# Teaching a Nanobody to Grip IF-1: An Annotated Walk-Through

The target is translation initiation factor IF-1 from Verrucomicrobiota, a small protein that helps bacteria begin making proteins; the sequence used may be one domain of it.

Target sequence: MRGVTENFALDARLTAVLNNTAFRAELANGHAFTAFAGRDDEPRAAGLVPGARVRVEMSPYDMSRGRILFEEKAKT

Starting binder, a nanobody of 124 residues: DVQLVESGGGLVQPGGSLRLSCAYSGSIYSIVIVDWYRQAPGKERELVAGIPLRSRDPADSTNYADSVKGRFTISRDSAKNTVYLQMNSLKPEDTAVYYCNALAPVGGEGYFYWGQGTQVTVSS

Backbone model:
């Protein structure tokens, strides 16, 4: 049986702001990594502060970084 | 499911060495990283060292707490399904229960699995 190759999601907590789109973060077990926002999400990322809880997407092949997942807003 | 069993703890004098083992079983091909944590009495559990199992660059993939850099080394033996923590130059402040932890995705969600822990006591 071969291992998981797909990206996966999990909760993280931001610990520091690096810039408008990048942050230090920790997983629930304390694993530290760089959380980042995609270009389209920069306005929502700019308001994040240390202590914020976010969902991140991570690759099984690179546990040093994760992409912050922002929920889609309802349009009605 | 992933199961983890730690071993190799014990009593050692300051300056001594121990090697901890974390044997993993179950859905082992789902594991993306194995970490060692420790918890001293009255303190929060803290990361000691971590080794991603899927990274192609070991220098980029392993990490260490500042308090153990240069003294502790994390490694793996994939043939034995085991991650090791070599602890050299032990100090009394290294006294703690040491736990291993695995992150393994299921259905696109990451889950953590913990072992039962092994006691390390550094005392003169």
């Amino acid at each position: 049986m071969r291992g998981v190759t797909e990206n996966f999601a999990l909760d993280a907590r931001l610990t520091a702001v690096l810039n408008n789109t990048a942050f230090r973060a920790e997983l629930a077990n304390g694993h530290a990594f760089t959380a980042f926002a995609g270009r389209d999400d920069e306005p929502r990322a700019a308001g994040l502060v240390p202590g914020a809880r976010v969902r991140v997407e991570m690759s099984p092949y690179d546990m040093s970084r994760g992409r912050i997942l922002f929920e889609e807003k309802a349009k009605t | 499911d992933v199961q983890l069993v730690e071993s190799g703890g014990g009593l050692v004098q300051p300056g001594g060495s121990l090697r901890l083992s974390c044997a993993y079983s179950g859905s082992i091909y789902s594991i993306v990283i194995v970490d060692w944590y420790r918890q001293a009495p009255g303190k929060e559990r803290e990361l000691v060292a971590g080794i991603p199992l899927r990274s192609r660059d070991p220098a980029d993939s392993t990490n260490y707490a500042d308090s153990v850099k240069g003294r502790f080394t994390i490694s793996r033996d994939s043939a034995k399904n085991t991650v090791y923590l070599q602890m050299n130059s032990l100090k009394p402040e290294d006294t703690a229960v040491y736990y291993c932890n695995a992150l393994a995705p299921v259905g696109g969600e990451g889950y953590f699995y913990w072992g039962q822990g092994t006691q390390v006591t550094v005392s003169s």

Residues are numbered sequentially along each chain as shown, not by an antibody numbering scheme. Every structure and every outcome below was computed by a prediction model; none was measured in a laboratory.

## The site

The nanobody sat on a mixed patch of the target. Part of it was greasy: Phe8, Leu10, Leu27, Ala28, Pro60 and Met63. Next to these lay polar Asn29 and His31, the charged Arg55, and a loop near the start of the chain that includes Met1, Gly3 and Val4.

All three binding loops (CDRs) of the binder took part. In CDR1, Val32 rested against Phe8, Pro60 and Met63, while Asp35 hydrogen-bonded to Asn29. In CDR2, Arg54 lay against Gly3 and Tyr61 and reached the backbone of Val4. In CDR3, Leu103, Pro105 and Phe112 covered greasy target residues, the backbones of Gly108 and Gly110 paired with that of Ala9, and Glu109 formed a salt bridge with Arg55. Tyr37 and Trp114, from the framework, added contacts to Asn29.

## 1. Y29S

Tyr29 sits in CDR1 of the binder. Its ring lay against the target's Met1, and its backbone hydrogen-bonded to the backbone of Val4. The swap to serine removed the ring and left a small polar side chain.

The candidate was predicted to bind about as well as the starting design, which remained the best design so far. Ser29 kept the backbone bond to Val4 but lost the packing on Met1. Arg54 of the binder gained a hydrogen bond to Tyr61, which may have offset the loss.

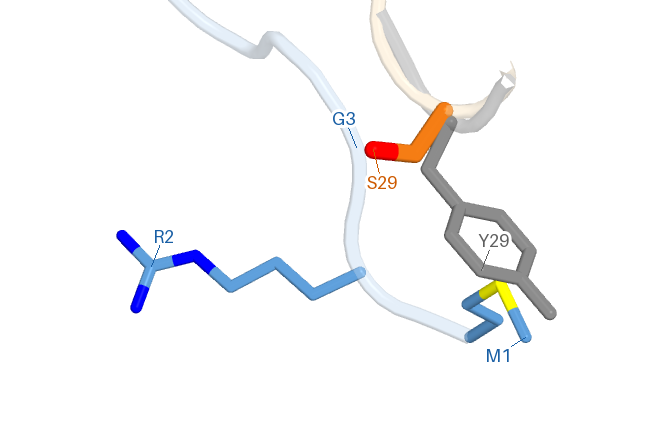
Close-up of Y29S beside the target's Met1, Arg2 and Gly3, with the old side chain in gray, the new one in orange and the target's residues in blue. Each close-up shows one of several predicted models, with close polar atoms joined by dashes; only those that persist from model to model count as bonds in the text.

## 2. P105V

Pro105, in CDR3, pressed against Val4 and Phe8 of the target. Valine is also nonpolar and similar in size, but it lacks proline's rigid ring.

The prediction put this candidate level with the best design so far, which stayed unchanged. Val105 touched the same two target residues. Around it, contacts were traded: Asp35 exchanged its hydrogen bond to Asn29 for one to His31, and Gly108 lost its backbone bond to Ala9, while Val32 and Tyr37 gained packing. One greasy side chain replacing another of similar size probably explains the small effect.

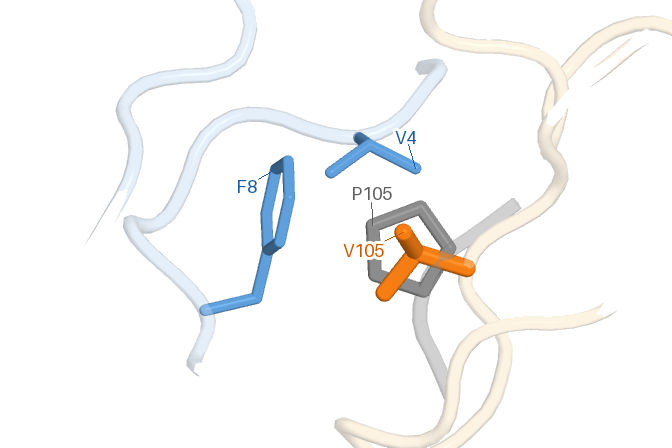
Close-up of P105V against the target's Val4 and Phe8.

## 3. I33M

Ile33 is in CDR1, where it made only glancing contact with His31 and Met63 of the target. Methionine is just as greasy, but longer and more flexible.

This candidate came out ahead in the prediction and became the best design so far, so Met33 was carried forward. Met33 lay firmly against both His31 and Met63, and the binder's Pro52 also settled onto Met63. The likely reason is reach: the longer nonpolar chain could cover a surface that isoleucine only grazed.

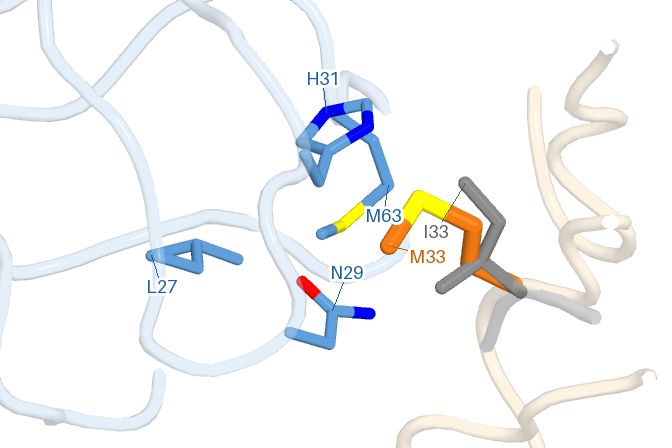
Close-up of I33M with the target's Leu27, Asn29, His31 and Met63.

## 4. Y29W + G110D

Two swaps were made together. At position 29, tyrosine, still touching Met1 and bonded through its backbone to Val4, became the larger tryptophan. In CDR3, Gly110, whose backbone hydrogen-bonded to that of Ala9, became aspartate, which brings a negative charge.

The modelled interface deteriorated badly, and neither swap was kept. Trp29 held on to both of tyrosine's contacts. Asp110 lost the backbone bond to Ala9 and came close to the target's Asp11, another negative charge. That repulsion is a plausible culprit, though the pair was never separated.

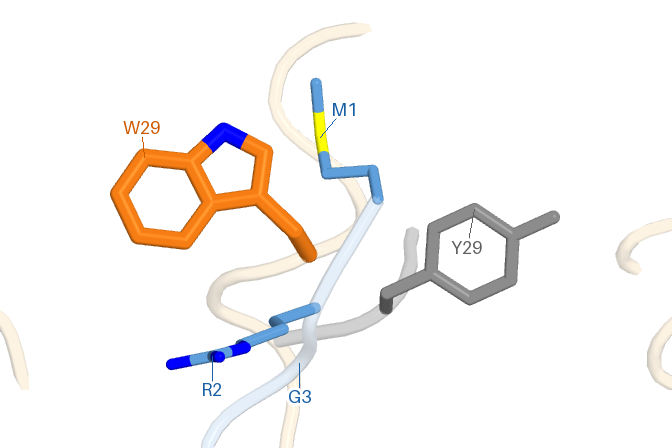
Close-up of Y29W near the target's Met1, Arg2 and Gly3.

## 5. R56A

Arg56, in CDR2, brushed against the target's Tyr61. Alanine cut the long, positively charged side chain down to a stub.

The ranking did not move in any meaningful way, and the best design so far kept its arginine. Ala56 had no lasting contact with the target. Since the arginine had been touching so little, there was probably not much to lose.

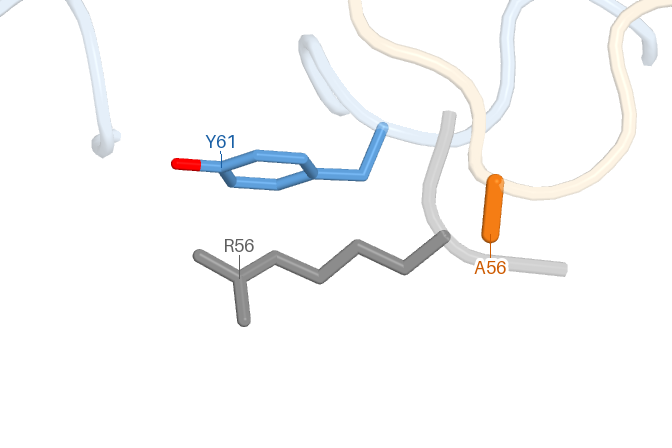
Close-up of R56A facing the target's Tyr61.

## 6. E109W

Glu109, in CDR3, formed a salt bridge with Arg55 of the target, pairing a negative charge with a positive one. Tryptophan gave up that charge for a large aromatic surface.

In the prediction the candidate finished even with the best design so far, which was not replaced. Trp109 spread over Ala9, Leu10, Asp11 and Arg55. The new packing may have made up for the lost charge pairing.

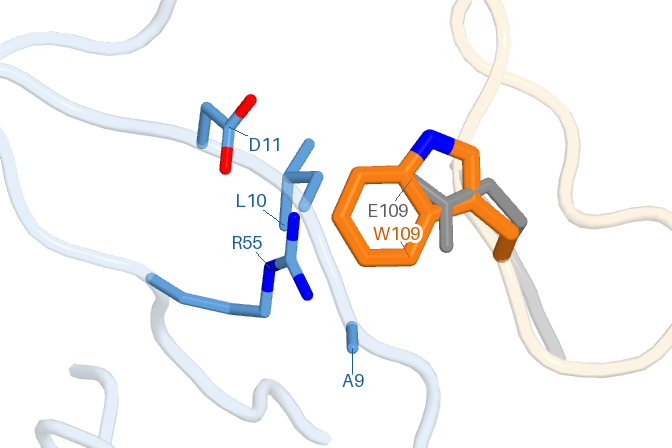
Close-up of E109W over the target's Ala9, Leu10, Asp11 and Arg55.

## 7. Y29D

Here Tyr29, with its ring on Met1 and its backbone bond to Val4, was changed to aspartate, which is smaller and negatively charged.

No real difference in binding was predicted, and tyrosine stayed in the best design so far. Asp29 had no steady contact with the target, and the side chain of Arg54 also lost its hydrogen bond to the backbone of Val4. On contacts alone one would expect a penalty, so they do not explain this result.

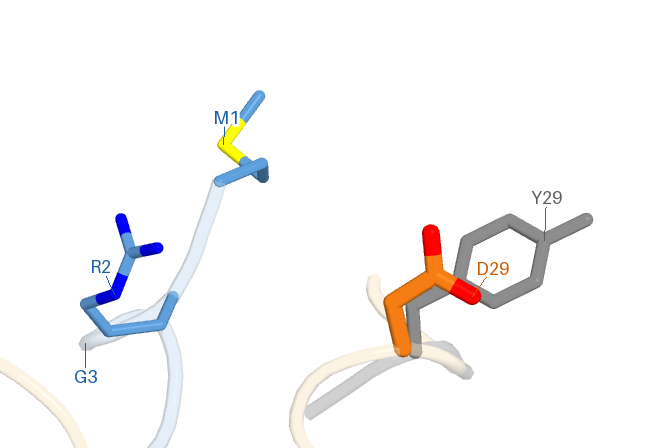
Close-up of Y29D near the target's Met1, Arg2 and Gly3.

## 8. E109V

Glu109, still paired with the target's Arg55, was this time swapped for valine, a small, uncharged, greasy residue.

The candidate ranked about the same as the best design so far, and glutamate was retained. Val109 only skimmed Phe8, Ala9 and Arg55. With the charge gone and little packing in its place, the level result suggests that the salt bridge added little to the predicted binding, perhaps because both charges also interact well with water.

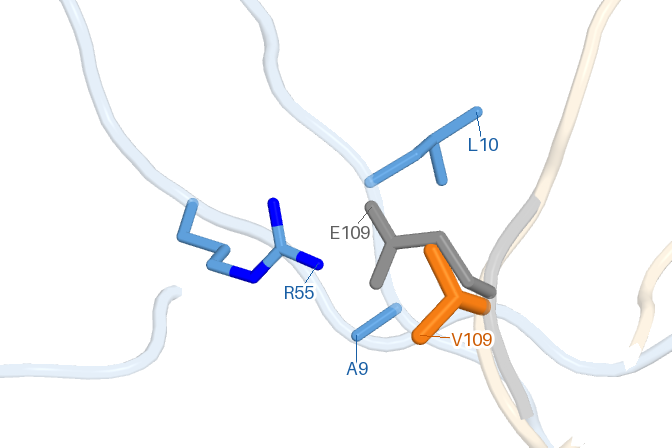
Close-up of E109V by the target's Ala9, Leu10 and Arg55.

## 9. M33R + G110A

This candidate changed two positions. Met33, lying on His31 and Met63, became arginine, which is long but positively charged. Gly110, with its backbone bonded to that of Ala9, became alanine, which adds a single methyl group.

It was predicted to bind far worse, and both swaps were dropped. The model could not place either new residue with confidence, so there are no reliable contacts to read. A charged group is a poor replacement for a greasy one against Met63, but the change at Gly110 may have mattered as much or more.

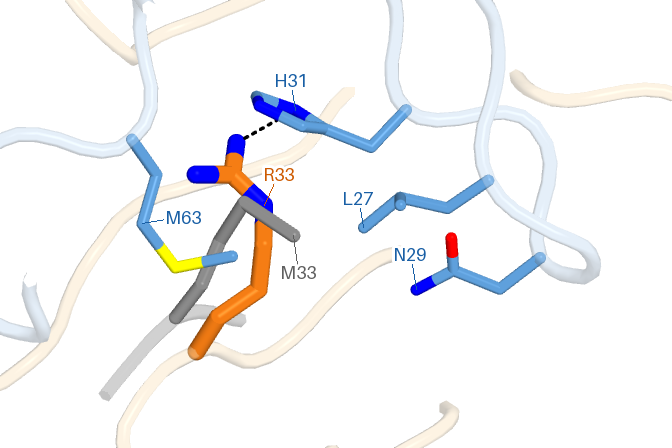
Close-up of M33R with the target's Leu27, Asn29, His31 and Met63.

## 10. S30V

Ser30, in CDR1, came just within reach of Val4 on the target. Valine replaced its polar hydroxyl with a greasier, branched side chain.

Predicted binding was essentially unchanged, and serine stayed. Val30 did pack against Val4, as like against like would suggest. The extra contact brought no visible gain, and the model does not show why.

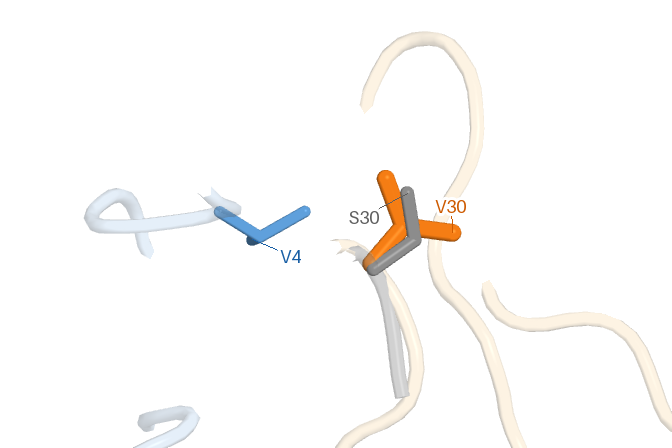
Close-up of S30V against the target's Val4.

## 11. P52G + P105L

Two prolines were replaced at once. Pro52, in CDR2, rested on the target's Met63 and became glycine, which has no side chain. Pro105, against Val4 and Phe8, became leucine, a larger greasy residue.

The candidate came out behind in the prediction, and both prolines remained. Gly52 no longer touched the target. Leu105 kept the contacts with Val4 and Phe8, but nearby Leu103 came off Phe8, Gly108 lost its backbone bond to Ala9, and Glu109 lost its salt bridge. Losing the cover on Met63 may have contributed, but the two swaps cannot be told apart.

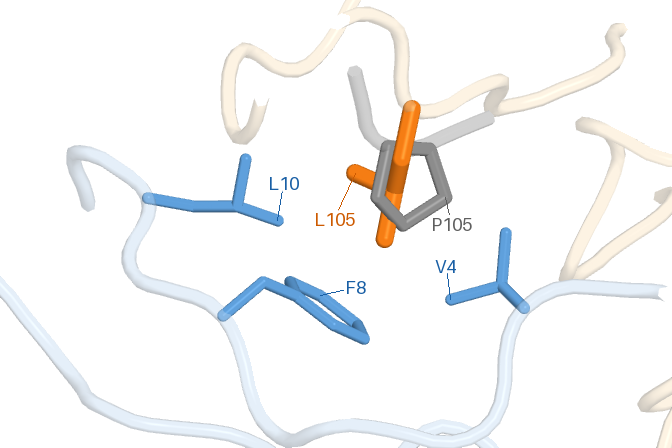
Close-up of P105L with the target's Val4, Phe8 and Leu10.

## 12. P52N + G107R

Pro52, still on Met63, was changed to asparagine, whose side chain can form hydrogen bonds. In the same candidate Gly107, a CDR3 residue with no steady contact to the target, became the long, positively charged arginine.

The modelled interface improved, and both swaps were carried into the best design so far. The side chain of Asn52 hydrogen-bonded to the backbone of Pro60. Arg107 made no steady contact. Elsewhere, Val32 gained packing on Val4 and Leu103 on Met63. The new hydrogen bond is the more visible explanation, but the swaps were not tested singly, so the credit stays shared.

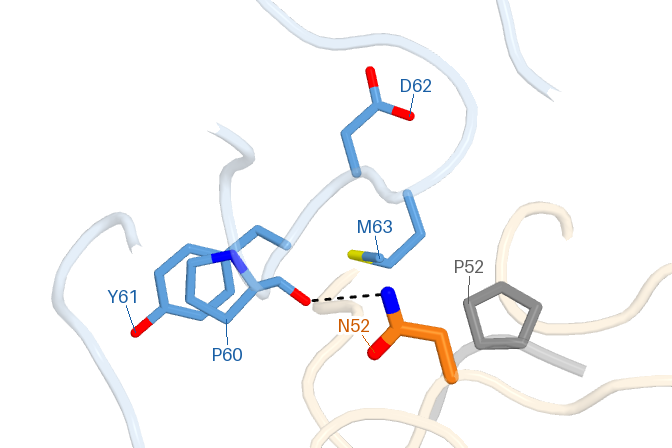
Close-up of P52N beside the target's Pro60, Tyr61, Asp62 and Met63.

## 13. D35E

Asp35 sits in CDR1, facing the polar part of the site. In the best design so far it made only light contact with Asn29 and His31. Glutamate carries the same negative charge on a side chain one carbon longer.

This candidate ranked better, and Glu35 was carried forward. It hydrogen-bonded to both Asn29 and His31 and packed against the histidine. Arg45, in the framework, gained a hydrogen bond to the backbone of Asn29, while Tyr29 gave up its backbone bond to Val4. The extra length probably let the same acidic group reach partners that aspartate could only approach.

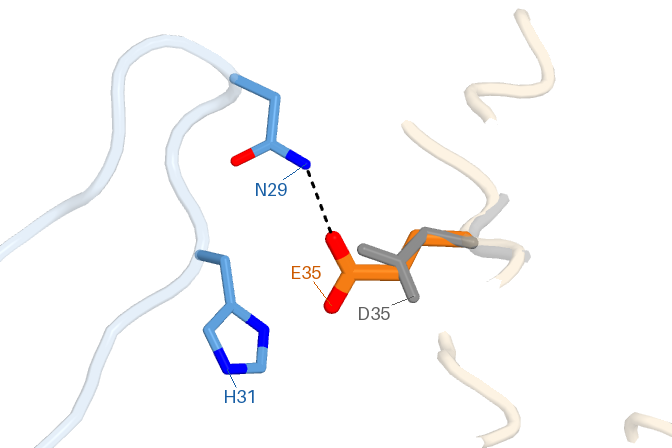
Close-up of D35E with the target's Asn29 and His31.

## 14. E35T

Glu35, now bonded to Asn29 and His31, was swapped for threonine, which is shorter and uncharged but still polar.

Predicted binding fell sharply, and glutamate stayed. Thr35 barely reached Asn29 and did not touch His31. Nearby, Met33 lost its packing on Met63, and both Tyr37 and Arg45 lost hydrogen bonds to the target's backbone. Threonine was probably too short, and without a charge, to do glutamate's job.

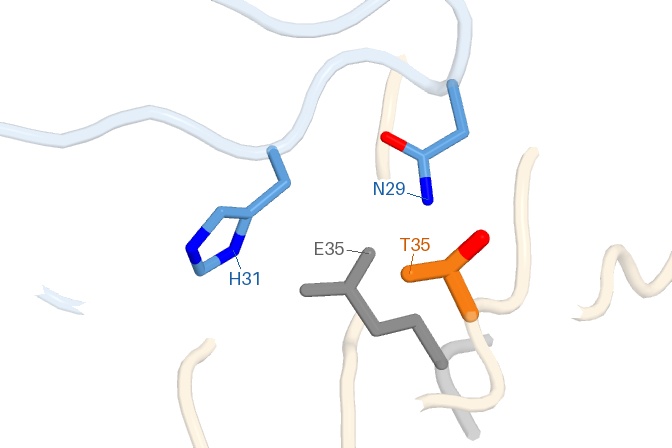
Close-up of E35T with the target's Asn29 and His31.

## 15. Y29S + E35D

Tyr29, which by now touched only Met1, became serine, and Glu35, bonded to Asn29 and His31, became aspartate.

The pair ranked worse than the best design so far, and neither swap was kept. Ser29 just grazed Gly3 and Val4. Asp35 fell back to light contact with Asn29 and His31, and Arg45 lost its bond to the backbone of Asn29. Y29S alone had made little difference in the starting design, so the shortened acid is the likelier cause, though this background was different.

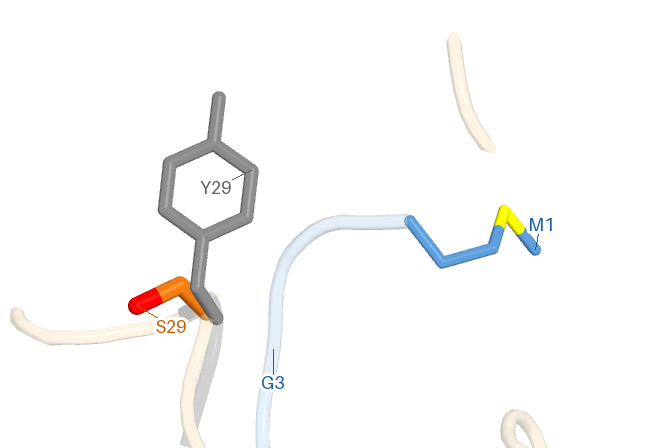
Close-up of Y29S near the target's Met1 and Gly3.

## 16. V32F

Val32, in CDR1, nestled among Val4, Phe8, Pro60 and Met63 of the target. Phenylalanine is also greasy but considerably bulkier.

The candidate was predicted to bind far worse, and valine was retained. Phe32 still touched Phe8 and Pro60 but lost Val4 and Met63. Tyr29 came away from Met1, and Arg54 lost its contacts with Gly3 and the backbone of Val4. The ring was probably too large for the space, disturbing its neighbors.

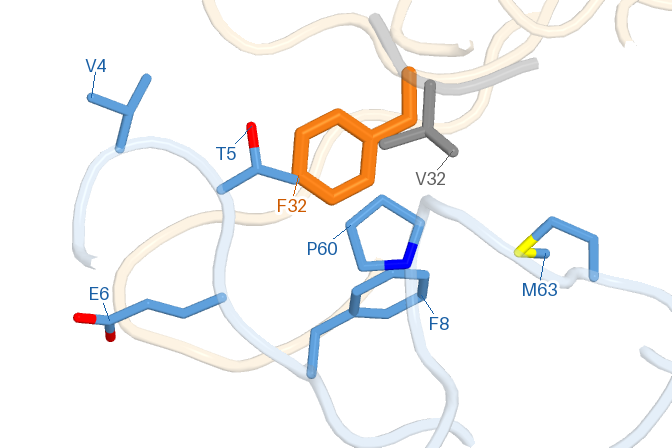
Close-up of V32F among the target's Val4, Thr5, Glu6, Phe8, Pro60 and Met63.

## 17. S55T

Ser55, in CDR2, lightly touched the target's Tyr61. Threonine keeps the hydroxyl and adds a methyl group.

The prediction showed no clear change, and serine stayed. Thr55 made the same light contact. Tyr29 regained its backbone bond to Val4, while Arg56 lost its packing on Tyr61. So modest a change at the edge of the interface probably had little to act on.

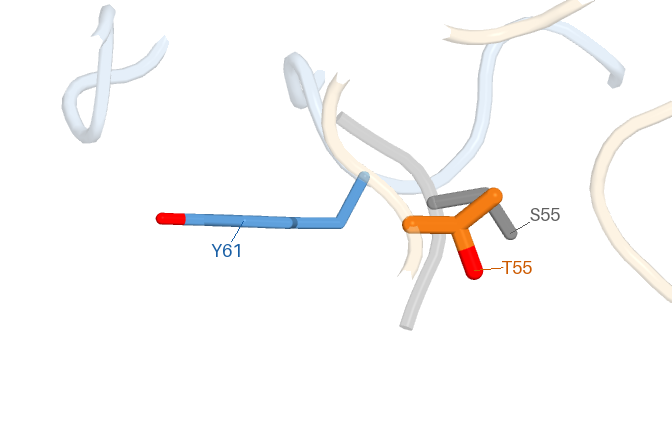
Close-up of S55T by the target's Tyr61.

## The best design overall

The best design was the one reached with D35E. It carries I33M, P52N, G107R and D35E, and is predicted to bind far better than the starting design.

Final binder: DVQLVESGGGLVQPGGSLRLSCAYSGSIYSIVMVEWYRQAPGKERELVAGINLRSRDPADSTNYADSVKGRFTISRDSAKNTVYLQMNSLKPEDTAVYYCNALAPVRGEGYFYWGQGTQVTVSS

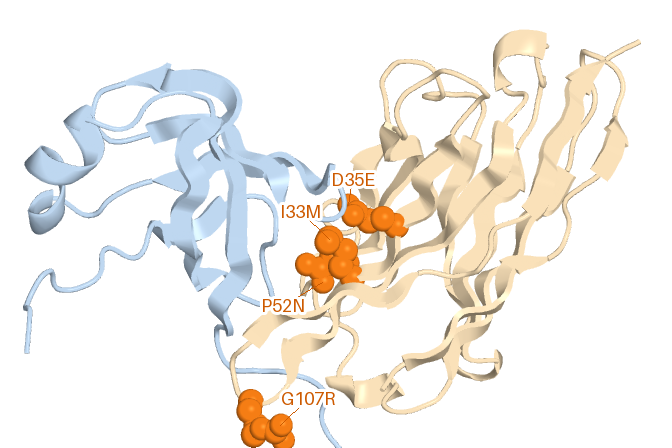
The whole final complex, with the target in pale blue, the binder in pale orange and the side chains that differ from the start as orange spheres.

## What this target wants from a binder

The clearest lesson is at position 35. The predictions favor an acidic side chain long enough to hydrogen-bond with the target's Asn29 and His31. Glutamate did this; aspartate was too short, and threonine fared much worse.

Next to it, the predictions favor a compact greasy residue at position 32, where valine fits among Val4, Phe8, Pro60 and Met63 and phenylalanine was costly. At position 33 they favor a long, flexible, greasy one: methionine covered His31 and Met63 better than isoleucine. Arginine there did badly, but only alongside a change at Gly110.

Gly110 itself is best left alone. Both candidates that altered it fell far behind, although each carried a second swap. At position 52, asparagine bonded to the backbone of Pro60 looks promising, with the credit shared with G107R. Glycine there came with a loss, but in company with P105L.

Other positions were forgiving. Tyr29, Ser30, Ser55, Arg56, Pro105 and Glu109 each accepted at least one single swap with little predicted effect, even when a salt bridge was lost. Leu103 and Phe112 cover much of the greasy surface in the final model, but they were never varied, so their importance is inferred from contacts alone.

In short, the predictions favor a snug greasy fit around Phe8, Pro60 and Met63 and a long acid facing Asn29 and His31. They advise against excess bulk at position 32 and against disturbing Gly110, where a negative charge would also sit close to the target's Asp11.